# Side-chain edits in a minibinder for a Nisaea DUF123 domain-containing protein

Target sequence: MSGTALDGLAEAIRALVPECGDLHQSPESLRSDPGSYLLLLHLPAPLAATVRDRPADLPAGFYVYAGSARGPGGISARLGRHLRGDGKQRWHIDQVTARADQRAGFDFSEMTECDLIGRLTADGAFSPPVAGFGSSDCGTCKAHFLRYAPSSGS

Starting binder, 72 residues: QHFNKSEEILYFFFAAILDFLGQLLEILEENDDKNSREYRFLLELLEIFEDYIDYFEEKEYKEEKKKKKKKQ

Co-folded model of the target and the binder:
Amino acid sequence: MSGTALDGLAEAIRALVPECGDLHQSPESLRSDPGSYLLLLHLPAPLAATVRDRPADLPAGFYVYAGSARGPGGISARLGRHLRGDGKQRWHIDQVTARADQRAGFDFSEMTECDLIGRLTADGAFSPPVAGFGSSDCGTCKAHFLRYAPSSGS
Amino acid sequence: QHFNKSEEILYFFFAAILDFLGQLLEILEENDDKNSREYRFLLELLEIFEDYIDYFEEKEYKEEKKKKKKKQ
Repeated sequence: MSGTALDGLAEAIRALVPECGDLHQSPESLRSDPGSYLLLLHLPAPLAATVRDRPADLPAGFYVYAGSARGPGGISARLGRHLRGDGKQRWHIDQVTARADQRAGFDFSEMTECDLIGRLTADGAFSPPVAGFGSSDCGTCKAHFLRYAPSSGS
Repeated sequence: QHFNKSEEILYFFFAAILDFLGQLLEILEENDDKNSREYRFLLELLEIFEDYIDYFEEKEYKEEKKKKKKKQ
């Protein structure tokens, strides 16, 4: 039944970002070109994370992270690492991917991670649970990690 | 080995640099210097080296997967 939960998040993202292509659930379907990505995650239980030396309590639910992959392995290497979820804890997002019970991603050739975050935050259902997560000092966006919490289940 | 000699040397070199950069970033964070030009520069360097490490680890993952398929 878990795949149904990410399908809803993916549909919400597609509505805001029609440039989305296929939703990838395994590293084997990823291409190696450079680009940006959206990493979709479901947390089945709350997570007590630490971000920049501050505690961040993440409720159970749905999350999306925007990142870039410009290195020699491109999208396949970076997003694939996140989809495997078993990598060493090198990134703040690794705390979350390690505890997610579902992981999937969209890849993009021409949109930046800031473009993607801008599209998603135009909708009130997406908001940053932790200020500054993944966005260092990006000039236009202040967080690259968003929680998806639609306002009504009815 | 999944890497040739050059790739293996670069992997260990980049891993050592990552560890060093991580320690420097921790020092700057403890001193509340996260908005400095030095902090941002070190973050950019860290990301570059992590990109390369991701590339090497993907090659290892793919080789391990091939070996598991042959044993099935």

The site on this DUF123 domain-containing protein combined basic residues (Arg78, Arg81, Arg90) with Trp91 and a loop containing Pro72. The starting binder met it with its second helix, whose acidic side chains paired with the arginines, while binder Tyr61 and Lys65 reached target Glu28. All structures and binding effects described here were computed, not measured. Each variant was built on and compared with the current lead, the best design up to that point.

## Variant 1: glutamate 50 to glutamine

This edit was predicted to strengthen binding. Binder Gln50 still rested against target Trp91 and added a hydrogen bond to it, suggesting that a neutral amide suited the indole better than a carboxylate. Target Arg90 also exchanged its salt bridges with binder Asp54 and Glu57 for one with Asp19. The variant became the current lead.

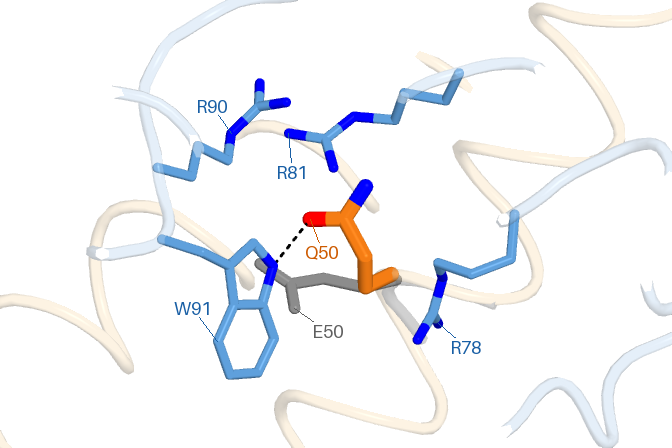
Glutamine replacing glutamate 50 near target Arg90 and Trp91, with the old side chain gray, the new one orange and target residues blue. The close-ups each come from a single predicted structure, whose polar contacts are dashed; the description keeps to bonds found in a majority of the models.

## Variant 2: glutamine 50 to aspartate

Aspartate was predicted to be harmful, and the complex could not be modelled reliably. Shorter and charged, it may have been unable to reproduce the glutamine's hold on target Trp91.

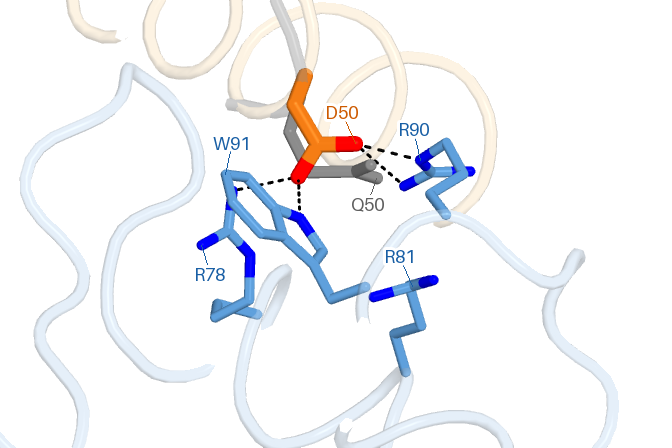
Glutamine 50 to aspartate, near target Arg78, Arg81, Arg90 and Trp91.

## Variant 3: leucine 18 to aspartate, glutamine 50 to glutamate, aspartate 51 to tyrosine, tyrosine 61 to glutamate

The combination was predicted to be severely damaging and left the binder's placement uncertain. It reversed the first edit and removed side chains that had engaged target Arg90, Arg78 and Glu28. Binder Glu61 might also have repelled target Glu28.

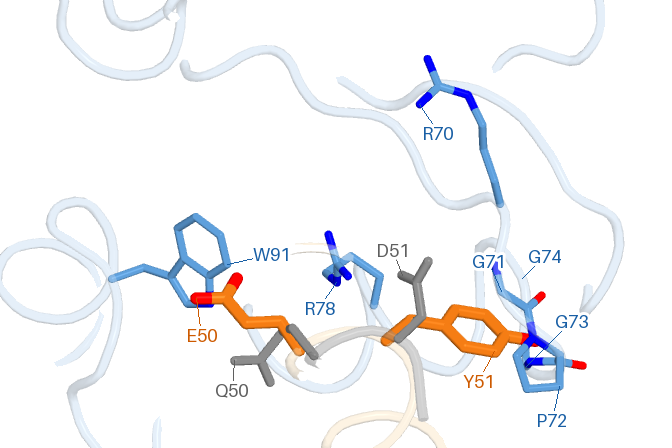
Glutamine 50 to glutamate and aspartate 51 to tyrosine, overlaid on the earlier pose near target Gly71, Arg78 and Trp91.

## Variant 4: glutamate 47 to aspartate, glutamine 50 to serine, glutamate 58 to leucine

Weaker binding was predicted, with no dependable arrangement of the chains. Binder Glu47 and Gln50 had both touched target Trp91, and Glu58 had hydrogen-bonded to target Ser76. Serine was possibly too short to replace the glutamine, though no edit was isolated.

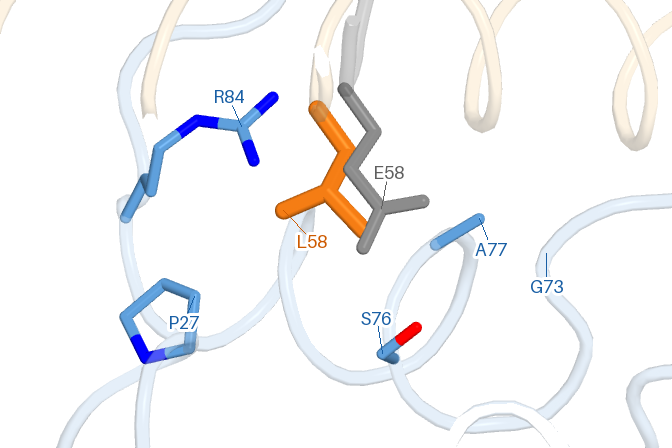
Glutamate 58 to leucine, near target Ser76 and Ala77.

## Variant 5: alanine 15 to serine, leucine 18 to isoleucine, tyrosine 55 to phenylalanine, glutamate 58 to tyrosine

These edits were predicted to be harmful. They altered binder residues facing target Arg90, Pro72 and Ser76, but without a trustworthy model the cause remained unclear.

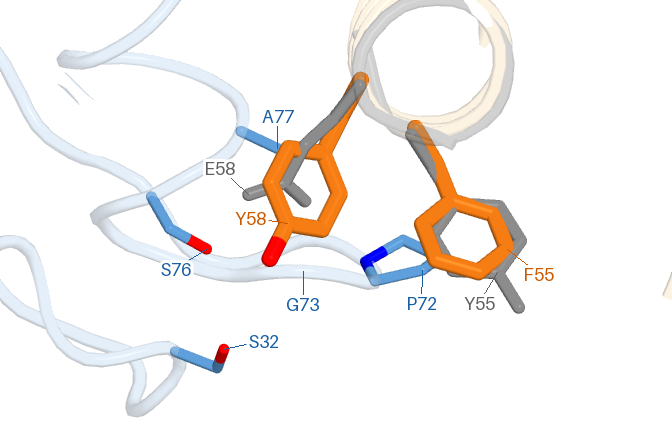
Glutamate 58 to tyrosine and tyrosine 55 to phenylalanine, near target Pro72, Gly73 and Ser76.

## Variant 6: glutamate 29 to glutamine, glutamate 30 to phenylalanine, glutamine 50 to leucine, tyrosine 55 to glutamate

Predicted binding weakened sharply, and no clear binding mode emerged. Binder Leu50 lacked the amide that had bonded to target Trp91, while Glu55 lacked the ring that had covered target Pro72 and Gly73. Either loss could have contributed.

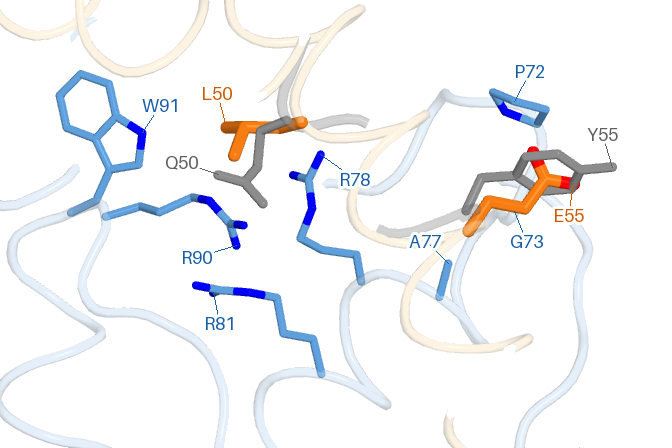
Glutamine 50 to leucine and tyrosine 55 to glutamate, near target Pro72, Gly73 and Trp91.

## Variant 7: glutamate 29 to lysine, leucine 46 to isoleucine, isoleucine 53 to arginine

This set was predicted to be highly damaging, and its docking was unresolved. Binder Glu29 had lain against target Arg52, and Ile53 had grazed target Arg90, so the new positive charges may have been repelled.

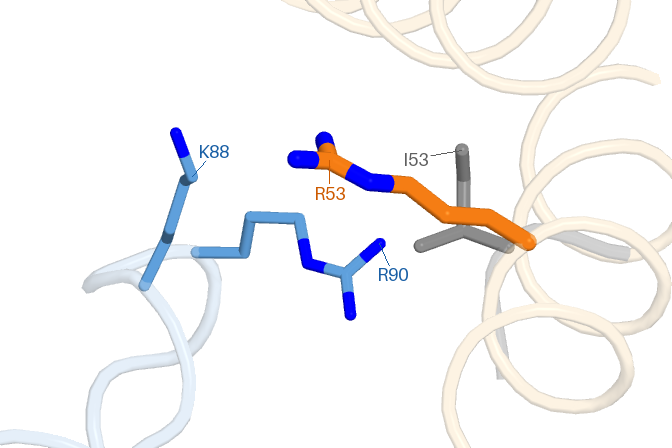
Isoleucine 53 to arginine, near target Lys88 and Arg90.

## Variant 8: glutamate 29 to isoleucine, tyrosine 55 to methionine, glutamate 57 to lysine, glutamate 58 to lysine

The variant was predicted to bind far more weakly and had no well-supported orientation. Binder Glu57 had sat near target Arg81 and Arg84, making the charge reversals a plausible liability. The tyrosine ring against target Pro72 was also removed.

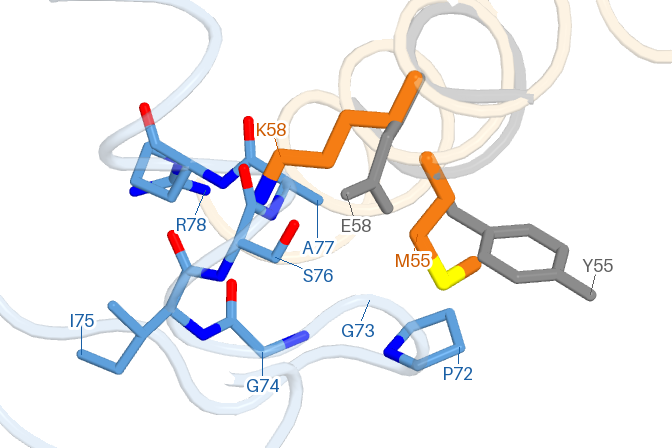
Glutamate 58 to lysine and tyrosine 55 to methionine, overlaid on the earlier pose near target Pro72, Ser76 and Ala77.

## Variant 9: alanine 15 to aspartate, glutamate 30 to lysine, leucine 46 to alanine

Together, these edits were predicted to be strongly advantageous. Where alanine had only brushed target Arg90, binder Asp15 formed salt bridges with Lys88 and Arg90, plus a backbone hydrogen bond with the latter. Binder Lys30 lay against target Asp53, replacing a like-charge pairing, and Ala46 kept contact with target Trp91. Better charge matching probably helped, although the contributions were not separated. This became the current lead.

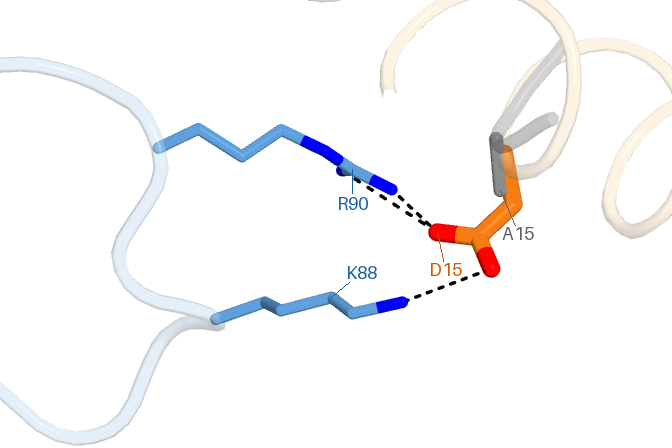
Alanine 15 to aspartate, near target Lys88 and Arg90.

## Variant 10: glycine 22 to histidine

Histidine was predicted to be harmless. It reached target Arg90 and Trp91, where glycine had made no lasting contact, but the added contact brought no clear gain and the edit was not kept.

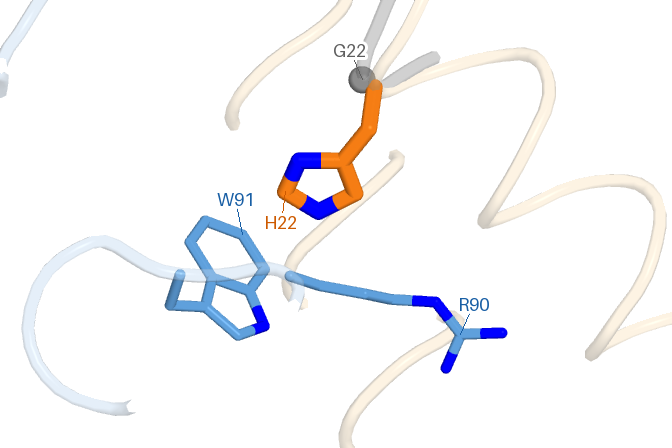
Glycine 22 to histidine, near target Arg90 and Trp91.

## Variant 11: glutamine 50 to isoleucine, isoleucine 53 to valine, glutamate 58 to aspartate, tyrosine 61 to lysine

A large loss of binding was predicted, and the model was too uncertain to assign contacts. Binder Gln50 had hydrogen-bonded to target Trp91, and Tyr61 had spanned target Pro27, Glu28 and Arg84. Losing both may have loosened separate parts of the interface.

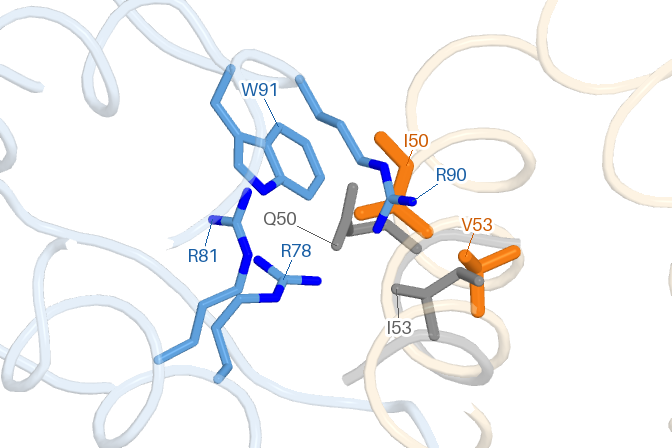
Glutamine 50 to isoleucine and isoleucine 53 to valine, near target Arg90 and Trp91.

## Variant 12: glutamate 58 to leucine

Leucine was predicted to be tolerated but was not adopted. It gave up the hydrogen bond to target Ser76 while still fitting against Ser76 and Ala77, suggesting that the bond was dispensable.

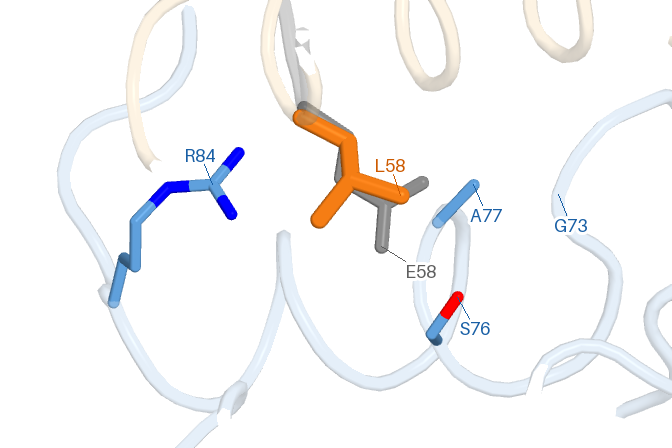
Glutamate 58 to leucine, beside target Gly73, Ser76 and Ala77.

## Variant 13: glycine 22 to histidine, lysine 34 to valine, glutamate 47 to aspartate, aspartate 51 to serine

This group was predicted to be helpful. Binder Asp47 lost contact with target Trp91 but kept the salt bridge to Arg78 and added a backbone hydrogen bond there, while binder Ser51 surrendered its own bridge to Arg78. Binder Val34 settled against target Arg52, and His22 against target Arg90 and Trp91. Since histidine alone had made little difference, the gain probably involved the other edits. All were carried into the current lead.

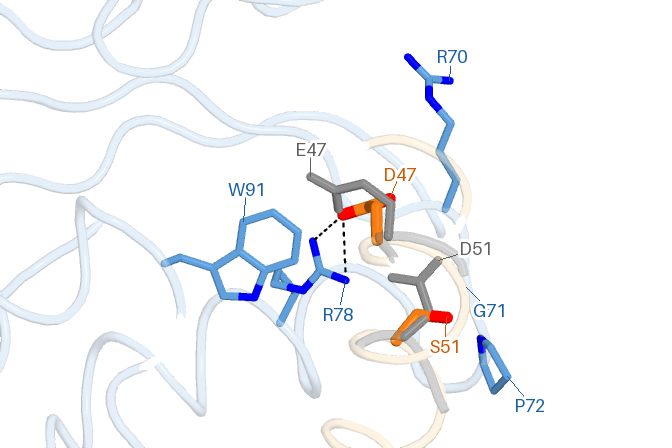
Glutamate 47 to aspartate and aspartate 51 to serine, near target Gly71, Arg78 and Trp91.

## Variant 14: aspartate 15 to serine, tyrosine 52 to arginine, glutamate 58 to leucine, lysine 62 to arginine

The changes were predicted to be harmless overall and were not retained. Binder Ser15 lost the salt bridges to target Lys88 and Arg90, while binder Arg52 preserved contact with target Pro72. New hydrogen bonds, from binder Arg62 to target Ser32 and binder His22 to the target Arg90 backbone, may have compensated.

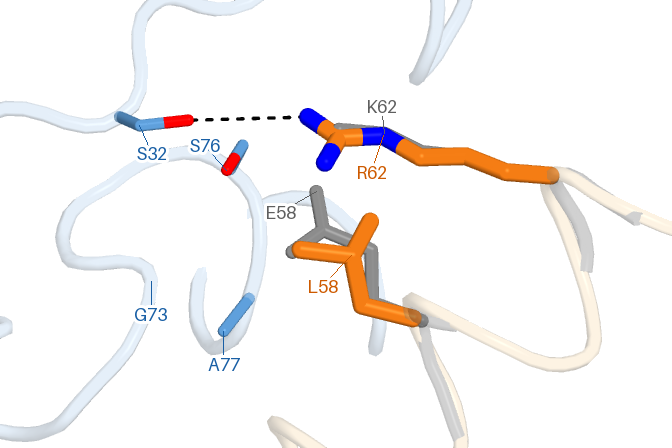
Glutamate 58 to leucine and lysine 62 to arginine, near target Ser32, Ser76 and Ala77.

## Variant 15: phenylalanine 13 to threonine, leucine 18 to alanine, lysine 71 to asparagine

These edits were predicted to weaken binding. Binder Ala18 scarcely reached target Arg90, which lost its bonds to binder Asp15 and met Leu21 and Leu25 instead. Leu18 may have helped position that arginine, although binder positions 13 and 71, neither in steady contact, could have acted indirectly.

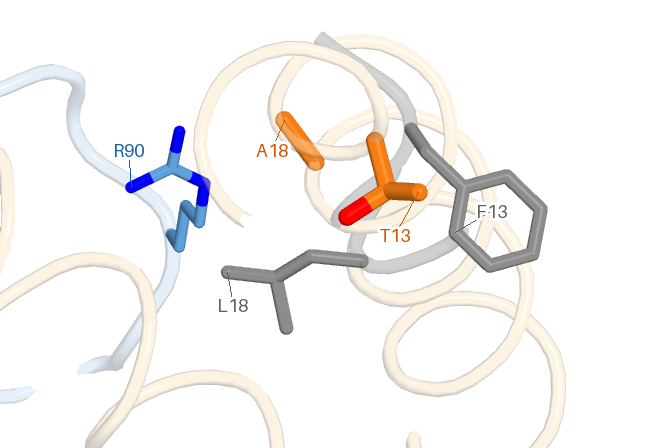
Leucine 18 to alanine and phenylalanine 13 to threonine, with target Arg90.

## Variant 16: glutamate 58 to leucine

On the newer lead, this edit was again predicted to be tolerated. Contact with target Ser76 and Ala77 survived without the hydrogen bond, and binder Gln50 and Asp54 gained packing against target Arg81. The current lead kept its glutamate.

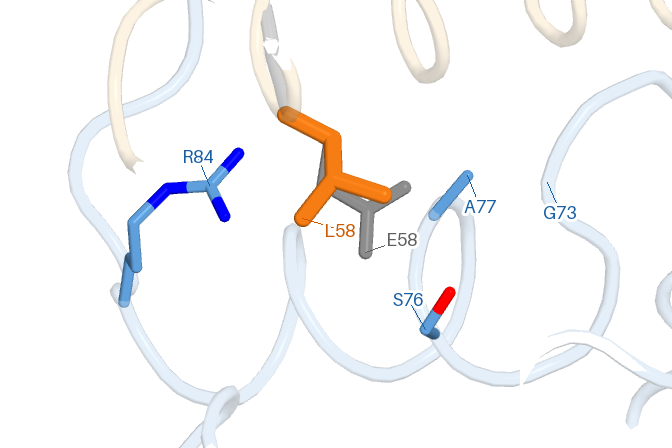
Glutamate 58 to leucine, with target Ser76, Ala77 and Arg84.

## Variant 17: aspartate 15 to tryptophan, aspartate 19 to glutamate, histidine 22 to aspartate, tyrosine 39 to arginine

The combination was predicted to be very harmful. Binder Trp15 touched target Lys88 and Arg90 without pairing their charges, and Glu19 bridged only to Lys88, though binder Asp22 picked up Arg90. Binder Arg39 brought positive charge beside target Arg52, while binder Val34 and Lys30 lost contact with target Arg52 and Asp53. Repulsion at that loop may have added to the damage.

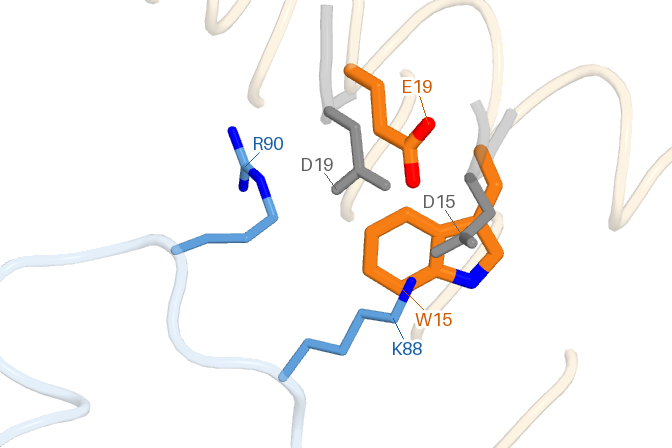
Aspartate 15 to tryptophan and aspartate 19 to glutamate, near target Lys88 and Arg90.

## Variant 18: glutamate 29 to leucine, arginine 40 to glutamine, serine 51 to threonine, tyrosine 52 to phenylalanine

Binding was predicted to weaken. Binder Leu29 and Phe52 maintained contact with target Arg52 and Pro72, respectively, and binder Thr51 met target Gly71. However, binder Gln40 lost arginine's hydrogen bond to the target Ser136 backbone, and binder Asp47 lost its backbone hydrogen bond with target Arg78. These polar losses may have outweighed the packing.

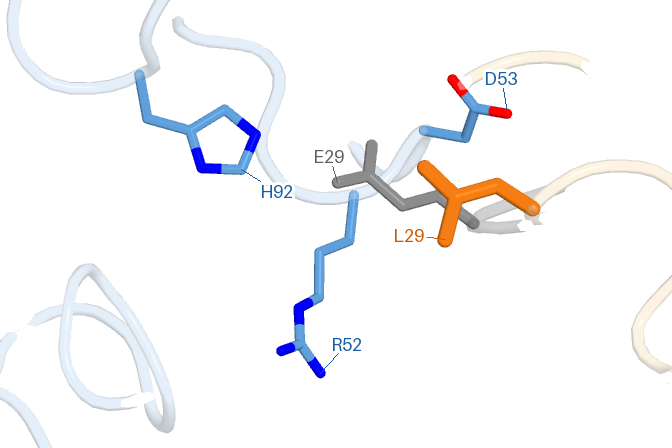
Glutamate 29 to leucine, near target Arg52, Asp53 and His92.

## Variant 19: lysine 62 to arginine

Arginine was predicted to be harmless and was not carried forward. Like lysine, it only skimmed target Ser76, consistent with a peripheral position.

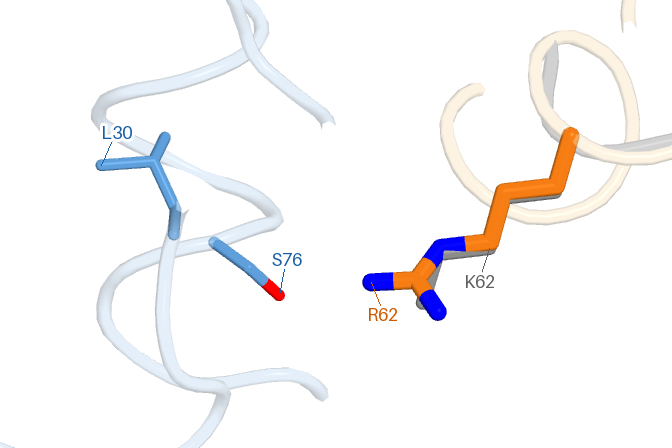
Lysine 62 to arginine, near target Leu30 and Ser76.

## The final design

The best design was variant 13, which included the edits of variants 1 and 9. It was predicted to bind far more strongly than the starting binder, through a confidently modelled interface.

Final sequence: QHFNKSEEILYFFFDAILDFLHQLLEILEKNDDVNSREYRFLLELADIFQSYIDYFEEKEYKEEKKKKKKKQ

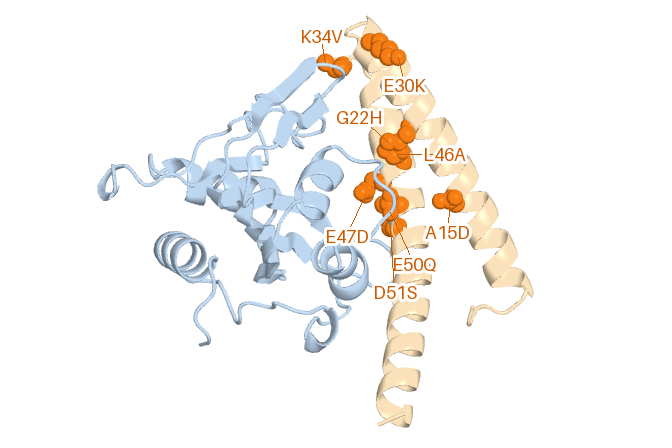
The final complex, with the target pale blue, the binder pale orange and side chains differing from the start as orange spheres.

## What this target wants from a binder

The predictions favored acidic side chains facing the target's basic patches: binder Asp15 and Asp19 at Lys88 and Arg90, Asp47 at Arg78, and Asp54 at Arg78 and Arg81. Binder Leu18 supplied nonpolar contact with target Arg90. The clearest single preference was binder glutamine 50 against target Trp91, where both acidic alternatives fared worse.

Around this core, the favored design placed binder tyrosines 52 and 55 on target Pro72, Tyr61 and Lys65 at target Glu28, Lys30 at target Asp53, Val34 at target Arg52, and Arg40 at the target Ser136 backbone. Binder positions 22, 58 and 62 accepted the single edits tried there.

The predictions argued against replacing binder Gln50 and, less directly because the edits came in groups, against shrinking binder Leu18, removing the rings at binder positions 55 and 61, or putting positive charge at binder positions 29, 39, 53 and 57, beside the target's arginines.